Designing a minibinder for chorismate mutase

A positively charged arginine stands out between an alanine and a nonpolar loop in the mostly helical binding site of this target, a chorismate mutase from Actinomycetes. The binder has 71 residues. Every complex described here is a computed model, and every outcome is a prediction rather than a measurement.

Target sequence: MRSLLVAGAVIVALATPAHADPGSLDPLLHSAAERVATSDQVAAAKWGTGQPIDDPAREEQVLDAVARKSVELGLDPAESKRIFRDQIEASKVVQRALHDYWAAHPEEQPTDRPDLGEVRPIIDRLNNEILLELRDTQQLREHRSCNGRLAGAFNRTRTDLRLDHLHTTGLARAIPSLCRS

Starting binder sequence: MMTDEEFEEMLESGDYVTLQMIVEAFPGLDDEELYKGLSPYLKDKGLTPRNKRRLFRRLFRLHRRFRRKYL

Predicted complex (target, then binder):
């Protein structure tokens, strides 16, 4: 009775690429780095306005949306919220450092103020992309090799995108919860 | 403020892994540059001054090993 279905299940498992291919962390790291890069626009939009970098109400809206989308995708919403707490804190690392830098170097401060209403949809799109990439990498992120693969993807991403020290630090802050061990 | 128990857990966590990755990424920095570069990462962690010193002692030892290979 472990007939054609068992044999077919083995073949079907090999023919189901989303589950048979453990994938790479490179797309996830690239999306995380792109999300970190949006912090420059957020920092510039807030600069000189009195708006605080810490925004608990907005942060909670992001985490709630992530949790709802996680359920739809078959992800653990609590895990996704921990990962996105890191994404949010990474953005704040970059924003605080830029505000400190502009305060010390007024000649280099931004001359244009981006509209947060235009930046937030970009961040929302990246959140959705990251969630899809979290789904695609579930097995890899649970694997013993995850930390080694994370370090590789981190170094390839920072090299490919030519990240400076601040944005490298931001990327590192964005990713500590990705591997489950 | 992070408790001593939470600090010990951090040393075995993904946070420590990512701190090590930063340290390895910049073998050309001196200790002061590394300290300043890592401070933004650590700002939200609530480290006591004692545990911050313990953490940096570990990271500086690690960094010196990578500097020797780099040089």
């Amino acid at each position: 009775m472990r007939s054609l279905l068992v044999a077919g299940a083995v073949i079907v498992a090999l023919a189901t690429p989303a589950h048979a291919d453990p994938g790479s962390l490179d797309p996830l790291l690239h999306s995380a780095a792109e999300r970190v890069a949006t912090s420059d626009q957020v920092a510039a939009a807030k600069w000189g306005t009195g708006q605080p970098i810490d925004d608990p109400a907005r942060e909670e809206q992001v985490l709630d949306a992530v949790a709802r989308k996680s359920v739809e995708l078959g992800l653990d919403p609590a895990e996704s919220k921990r990962i996105f707490r890191d994404q949010i804190e990474a953005s704040k690392v970059v924003q605080r450092a830029l505000h400190d830098y502009w305060a010390a170097h007024p000649e280099e401060q931004p001359t244009d103020r981006p509209d947060l209403g235009e930046v937030r949809p970009i961040i929302d799109r990246l959140n959705n992309e990251i969630l899809l990439e979290l789904r695609d990498t579930q097995q890899l992120r649970e694997h013993r090799s995850c930390n080694g693969r994370l370090a590789g993807a981190f170094n390839r991403t920072r090299t490919d995108l030519r990240l400076d020290h601040l944005h490298t630090t931001g990327l590192a802050r964005a990713i500590p919860s990705l591997c489950r061990s | 403020m992070m408790t001593d128990e939470e600090f010990e857990e951090m040393l075995e966590s993904g946070d420590y892994v990512t701190l090590q990755m930063i340290v390895e990424a910049f073998p050309g920095l001196d200790d002061e540059e590394l300290y300043k570069g890592l401070s933004p990462y650590l700002k939200d962690k609530g480290l006591t001054p004692r545990n911050k010193r313990r953490l940096f002692r570990r990271l500086f030892r690690l960094h010196r090993r990578f500097r020797r290979k780099y040089l």

That arginine is target R173, and binder Y41, D44 and K45 initially gather around it. The binder's second helix lies across target residues that include F154, A172 and P176. Each round modifies the current lead, the best design so far, and is judged against it.

Round 1. What does A25Q/D44K, in the binder's second helix and the loop after its third, do to the starting design? Result: The variant ranks far lower. Binder A25 originally rests against target R158, and binder D44 forms a salt bridge with target R173. The variant cannot be placed reliably, so crowding by glutamine and repulsion of lysine are both only possibilities.

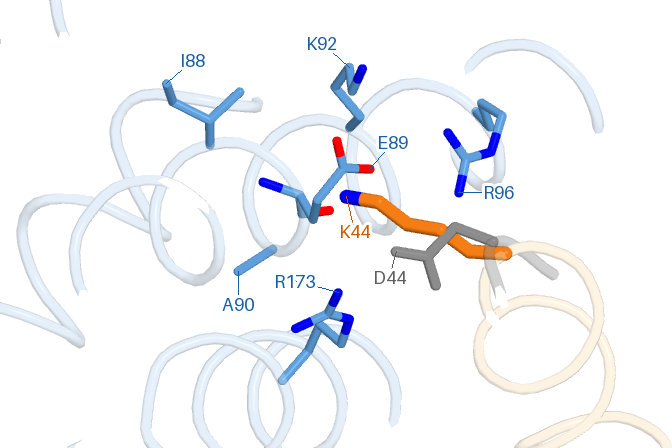
D44K overlaid on the earlier pose near target E89, R96 and R173, with the old side chain gray, the new one orange and target residues blue. Each close-up shows one of several predicted models, with close polar atoms joined by dashes; the text counts only contacts that most of the models share.

Round 2. How does L29E, which adds a charge to the loop after the second helix, fare? Result: The modelled interface deteriorates sharply. Leucine only grazes target H165, and the glutamate variant has no dependable pose. So faint a contact does not explain the drop.

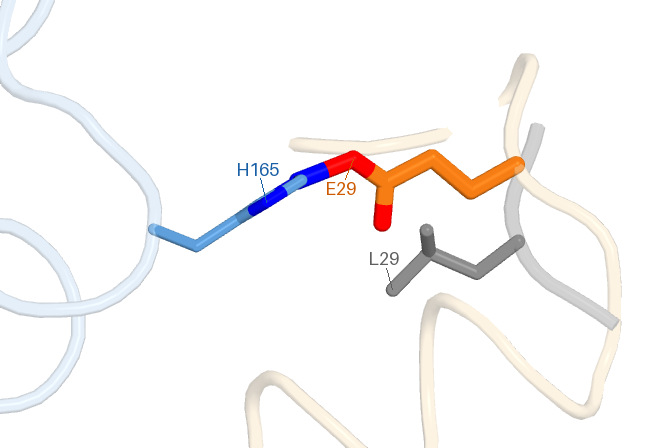
L29E beside target H165.

Round 3. What happens when K45Y puts an aromatic ring in the loop after the third helix? Result: The design ranks much lower. Lysine sits near the like charge of target R173, yet tyrosine leaves the binder's placement uncertain. Removing an apparent repulsion is evidently not enough.

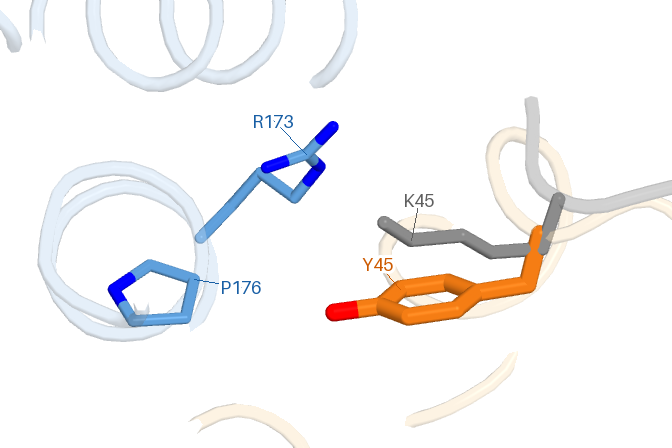
K45Y with target R173 and P176.

Round 4. What about reversing that charge with K45E? Result: This also ranks far lower. Glutamate could in principle pair with target R173, but no trustworthy complex emerges. With tyrosine failing too, lysine may have a role that its contacts do not reveal.

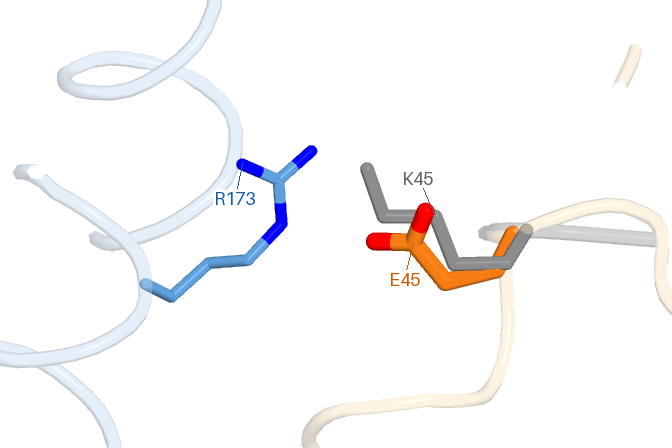
K45E overlaid on the earlier pose beside target R173.

Round 5. How does P40I, in the third helix, compare? Result: The modelled interface improves, and this becomes the current lead. Proline only brushes target V93 and R96, whereas isoleucine settles against V93, probably offering it more nonpolar surface. Elsewhere, binder L29 now rests on target H165.

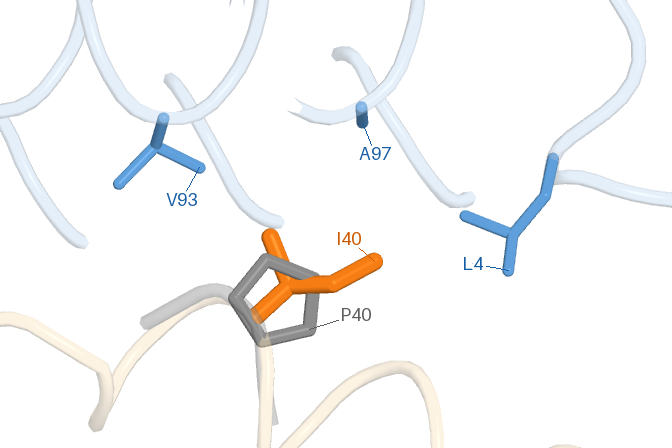
P40I among target L4, V93 and A97.

Round 6. With I40 carried forward, what does L29E do? Result: The variant falls far below the current lead. Leucine lies against target H165 in the lead, and with glutamate the binder finds no convincing position. Lost packing may contribute in this background.

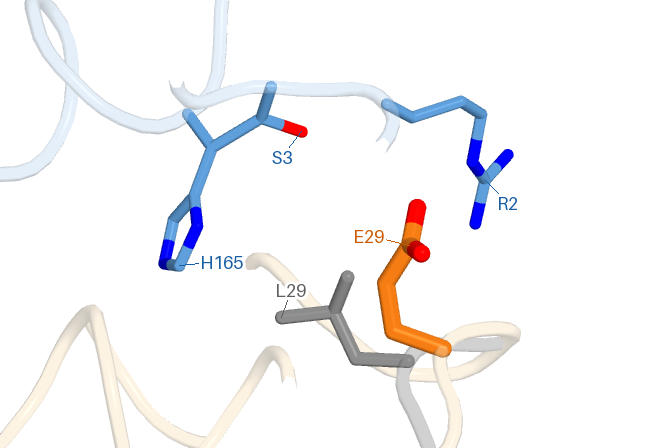
L29E overlaid on the earlier pose near target R2, S3 and H165.

Round 7. What if a second-helix substitution joins it, giving D15E/L29E? Result: The modelled interface deteriorates greatly. Binder D15 leans on target P176, but E15 only skims P176 and R173, and binder E29 has no lasting contact. Binder I40 loses target V93, and binder D44 loses its bridge to target R173. Gains elsewhere, including a salt bridge from binder K43 to target D100, apparently do not compensate.

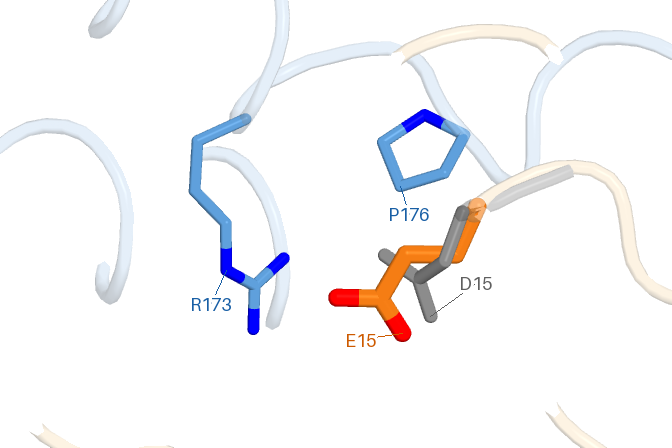
D15E with target R173 and P176.

Round 8. How does A25L/L29A, enlarging one nonpolar side chain and trimming another, turn out? Result: It ranks far lower. The original residues meet target R158 and H165 respectively, and the variant has no reliable pose. Crowding at binder position 25 or lost packing at 29 could be responsible.

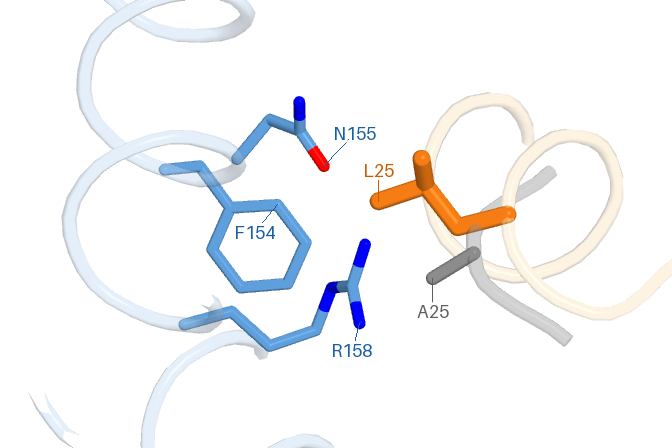
A25L near target F154, N155 and R158.

Round 9. What comes of G14Y/D15Y, early in the second helix? Result: The ranking drops steeply. Binder G14 just reaches target P176, and binder D15 rests on it. Aromatic rings often stack well on proline, but no credible complex forms here, perhaps because the rings are too bulky.

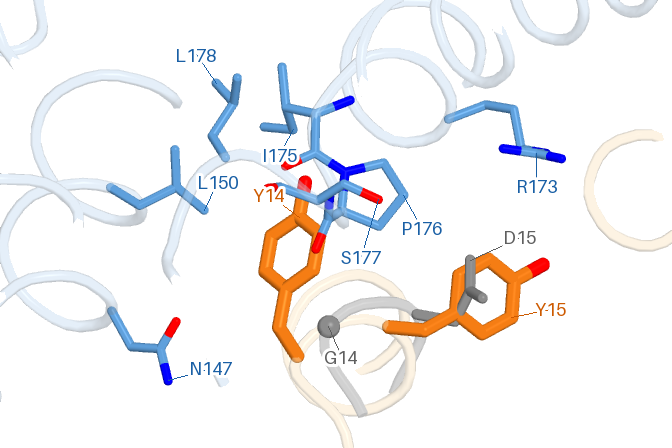
G14Y/D15Y overlaid on the earlier pose near target R173, I175, P176 and S177.

Round 10. Does G14V/D15I, with smaller, branched side chains, rank higher or lower than the current lead? Result: Much lower. The arrangement at target P176 again becomes uncertain. Both rounds suggest that this spot needs glycine's compactness, the acidic charge, or both.

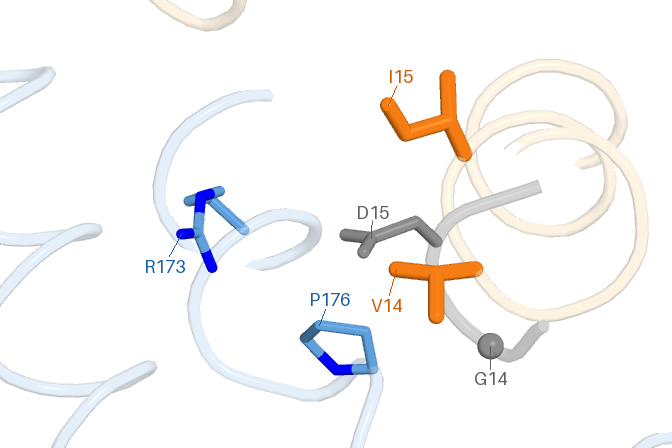
G14V/D15I overlaid on the earlier pose beside target R173 and P176.

Round 11. What follows from P27V/I40P, which removes a loop proline and restores the one in the third helix? Result: The design ranks higher and becomes the current lead. Neither proline nor valine at binder position 27 holds a target contact, and P40 trades isoleucine's packing for light touches on target V93, L166 and T169. Binder M21 gains target L150, the backbone of binder G37 hydrogen-bonds to target T169, and binder K43 pairs with target D100. Only P27V separates this design from the start, so valine probably helps indirectly, perhaps by reshaping the loop.

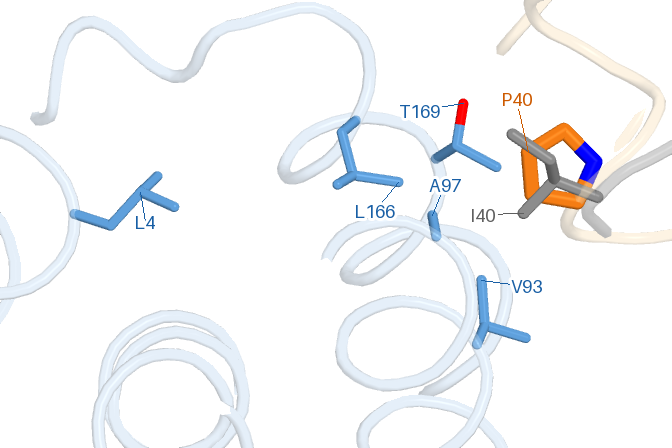
I40P among target V93, A97, L166 and T169.

Round 12. How does the new lead respond to V17H/K45F, in the second helix and the loop after the third? Result: Its modelled interface deteriorates severely. The binder adopts a different pose, in which H17 grazes target T169 in place of valine's contact with target N147. Binder F45 has no stable partner, whereas lysine lies near target R173. Neither substitution can be blamed alone.

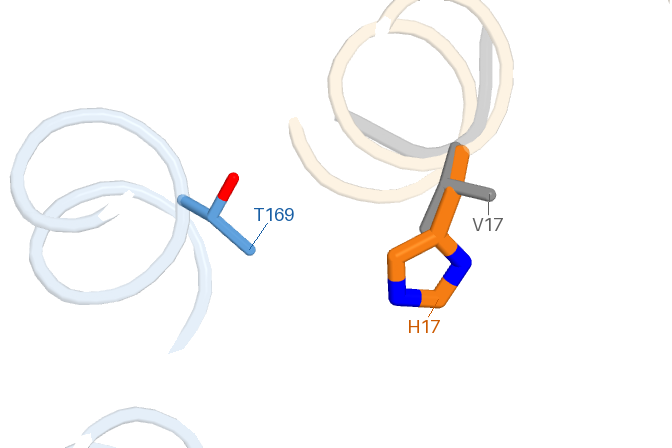
V17H near target T169, with the earlier binder overlaid on the variant's pose.

Round 13. What is the effect of M21K/F26L, both in the second helix? Result: The variant ranks far lower. Binder M21 nestles among target L150, A151, F154 and I175, while binder F26 covers target H165 and T168. No reliable pose remains. Burying lysine's charge in a nonpolar patch is a likely cost, though losing the ring may also matter.

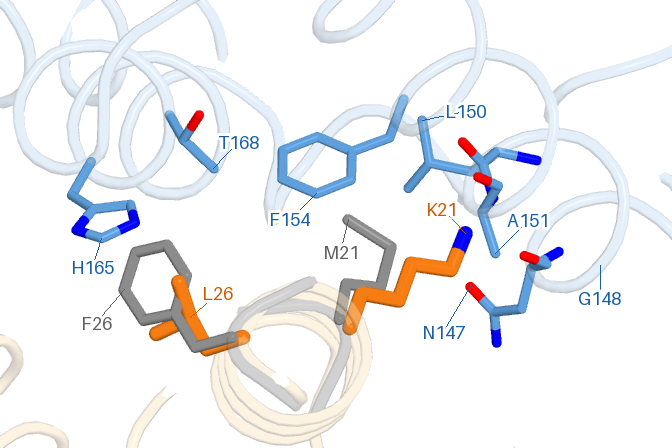
M21K/F26L overlaid on the earlier pose near target L150, A151, F154, H165 and T168.

Round 14. Where does D15E/L29E land now that the binder carries V27 and P40? Result: The modelled interface improves, giving a new current lead. Binder E15 keeps aspartate's contact with target P176 and adds a salt bridge to target R173, plausibly through its longer reach. Binder E29 lies against target H165 as leucine does, and also hydrogen-bonds to it, although binder F26 loses target T168. The same pair ranks far lower in round 7, so its value depends on the surrounding sequence.

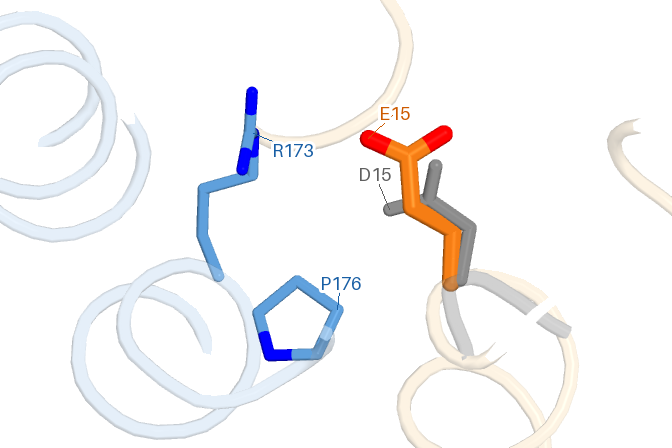
D15E beside target R173 and P176.

Round 15. With both glutamates retained, how does the nonpolar exchange M21I fare? Result: It ranks far below the current lead. Methionine fits against target L150, A151, F154 and I175, while isoleucine yields no dependable complex. The patch seems to need a long, flexible side chain as well as a nonpolar one.

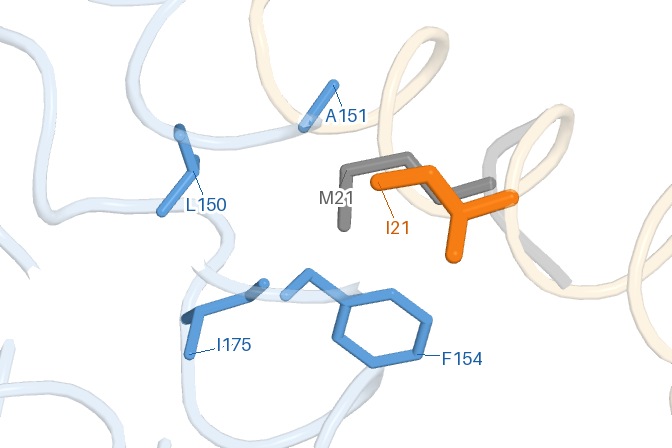
M21I among target L150, A151, F154 and I175.

Round 16. What does E29I/E33D, spanning the loop and the third helix, do? Result: The modelled interface deteriorates markedly. Binder I29 still meets target H165 but cannot make glutamate's hydrogen bond, and the shorter D33 loses a faint touch on that histidine. Binder F26 regains target T168, while binder E15 slips off target P176. The missing hydrogen bond is a plausible cause, but it is not isolated.

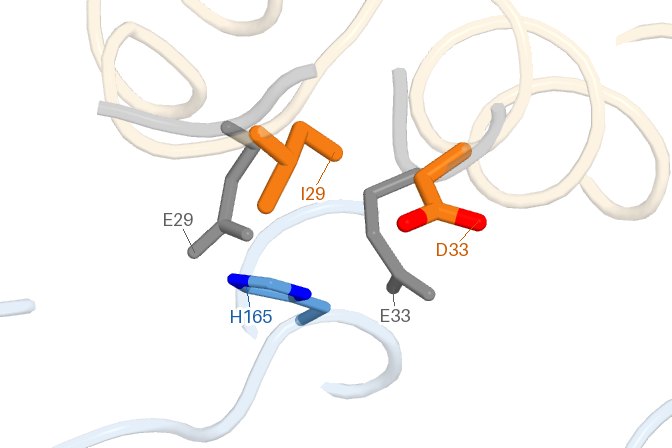
E29I/E33D around target H165.

Round 17. How does M21I/A25M, which moves methionine one turn along the second helix, compare? Result: It ranks much lower. In the lead these positions meet the target's nonpolar patch and R158, but the variant cannot be positioned with confidence. M21I alone already causes a large drop, and A25M does not rescue it.

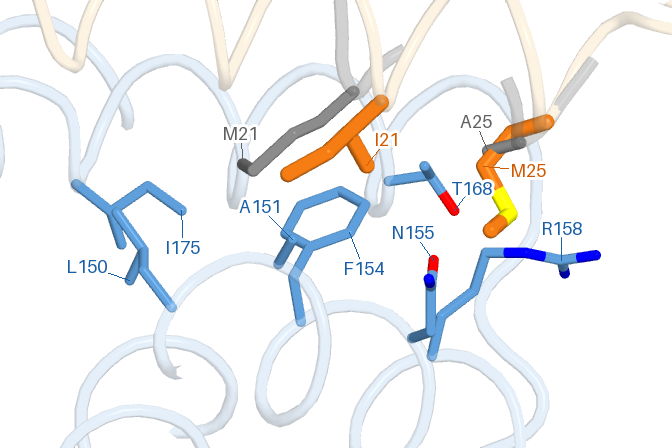
M21I/A25M overlaid on the earlier pose near target L150, F154, R158 and I175.

The best design overall comes from round 14 and carries D15E/P27V/L29E. It ranks far higher than the start, and its interface is predicted with confidence.

Final binder sequence: MMTDEEFEEMLESGEYVTLQMIVEAFVGEDDEELYKGLSPYLKDKGLTPRNKRRLFRRLFRLHRRFRRKYL

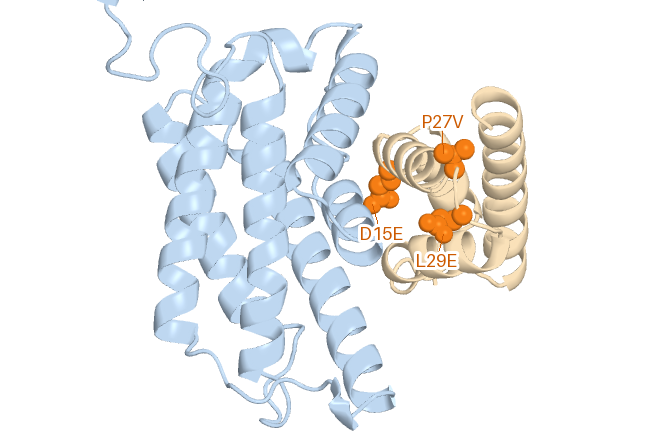
The whole final complex, with the target pale blue, the binder pale orange and side chains that differ from the start as orange spheres.

The predictions favor a binder whose second helix supplies most of the packing: flexible, nonpolar M21 in the patch around target F154, T18 against target A172, I175 and P176, and small A25 beside target R158. Binder I22 and Y41 cover target T169 and A172, and aromatic F26 meets target H165. Around this core, binder E15, K43 and D44 pair with the opposite charges of target R173, D100 and R96, while binder E29 hydrogen-bonds to target H165. The two glutamates are favored as a pair, and only in the binder carrying V27 and P40.

The predictions argue against isoleucine at binder position 21 and against replacing K45, despite its like-charged neighbor. On the less direct evidence of combined substitutions, they also disfavor a charge at 21, larger residues at 25, bulky or branched residues at 14 and 15, and charge reversal at 44.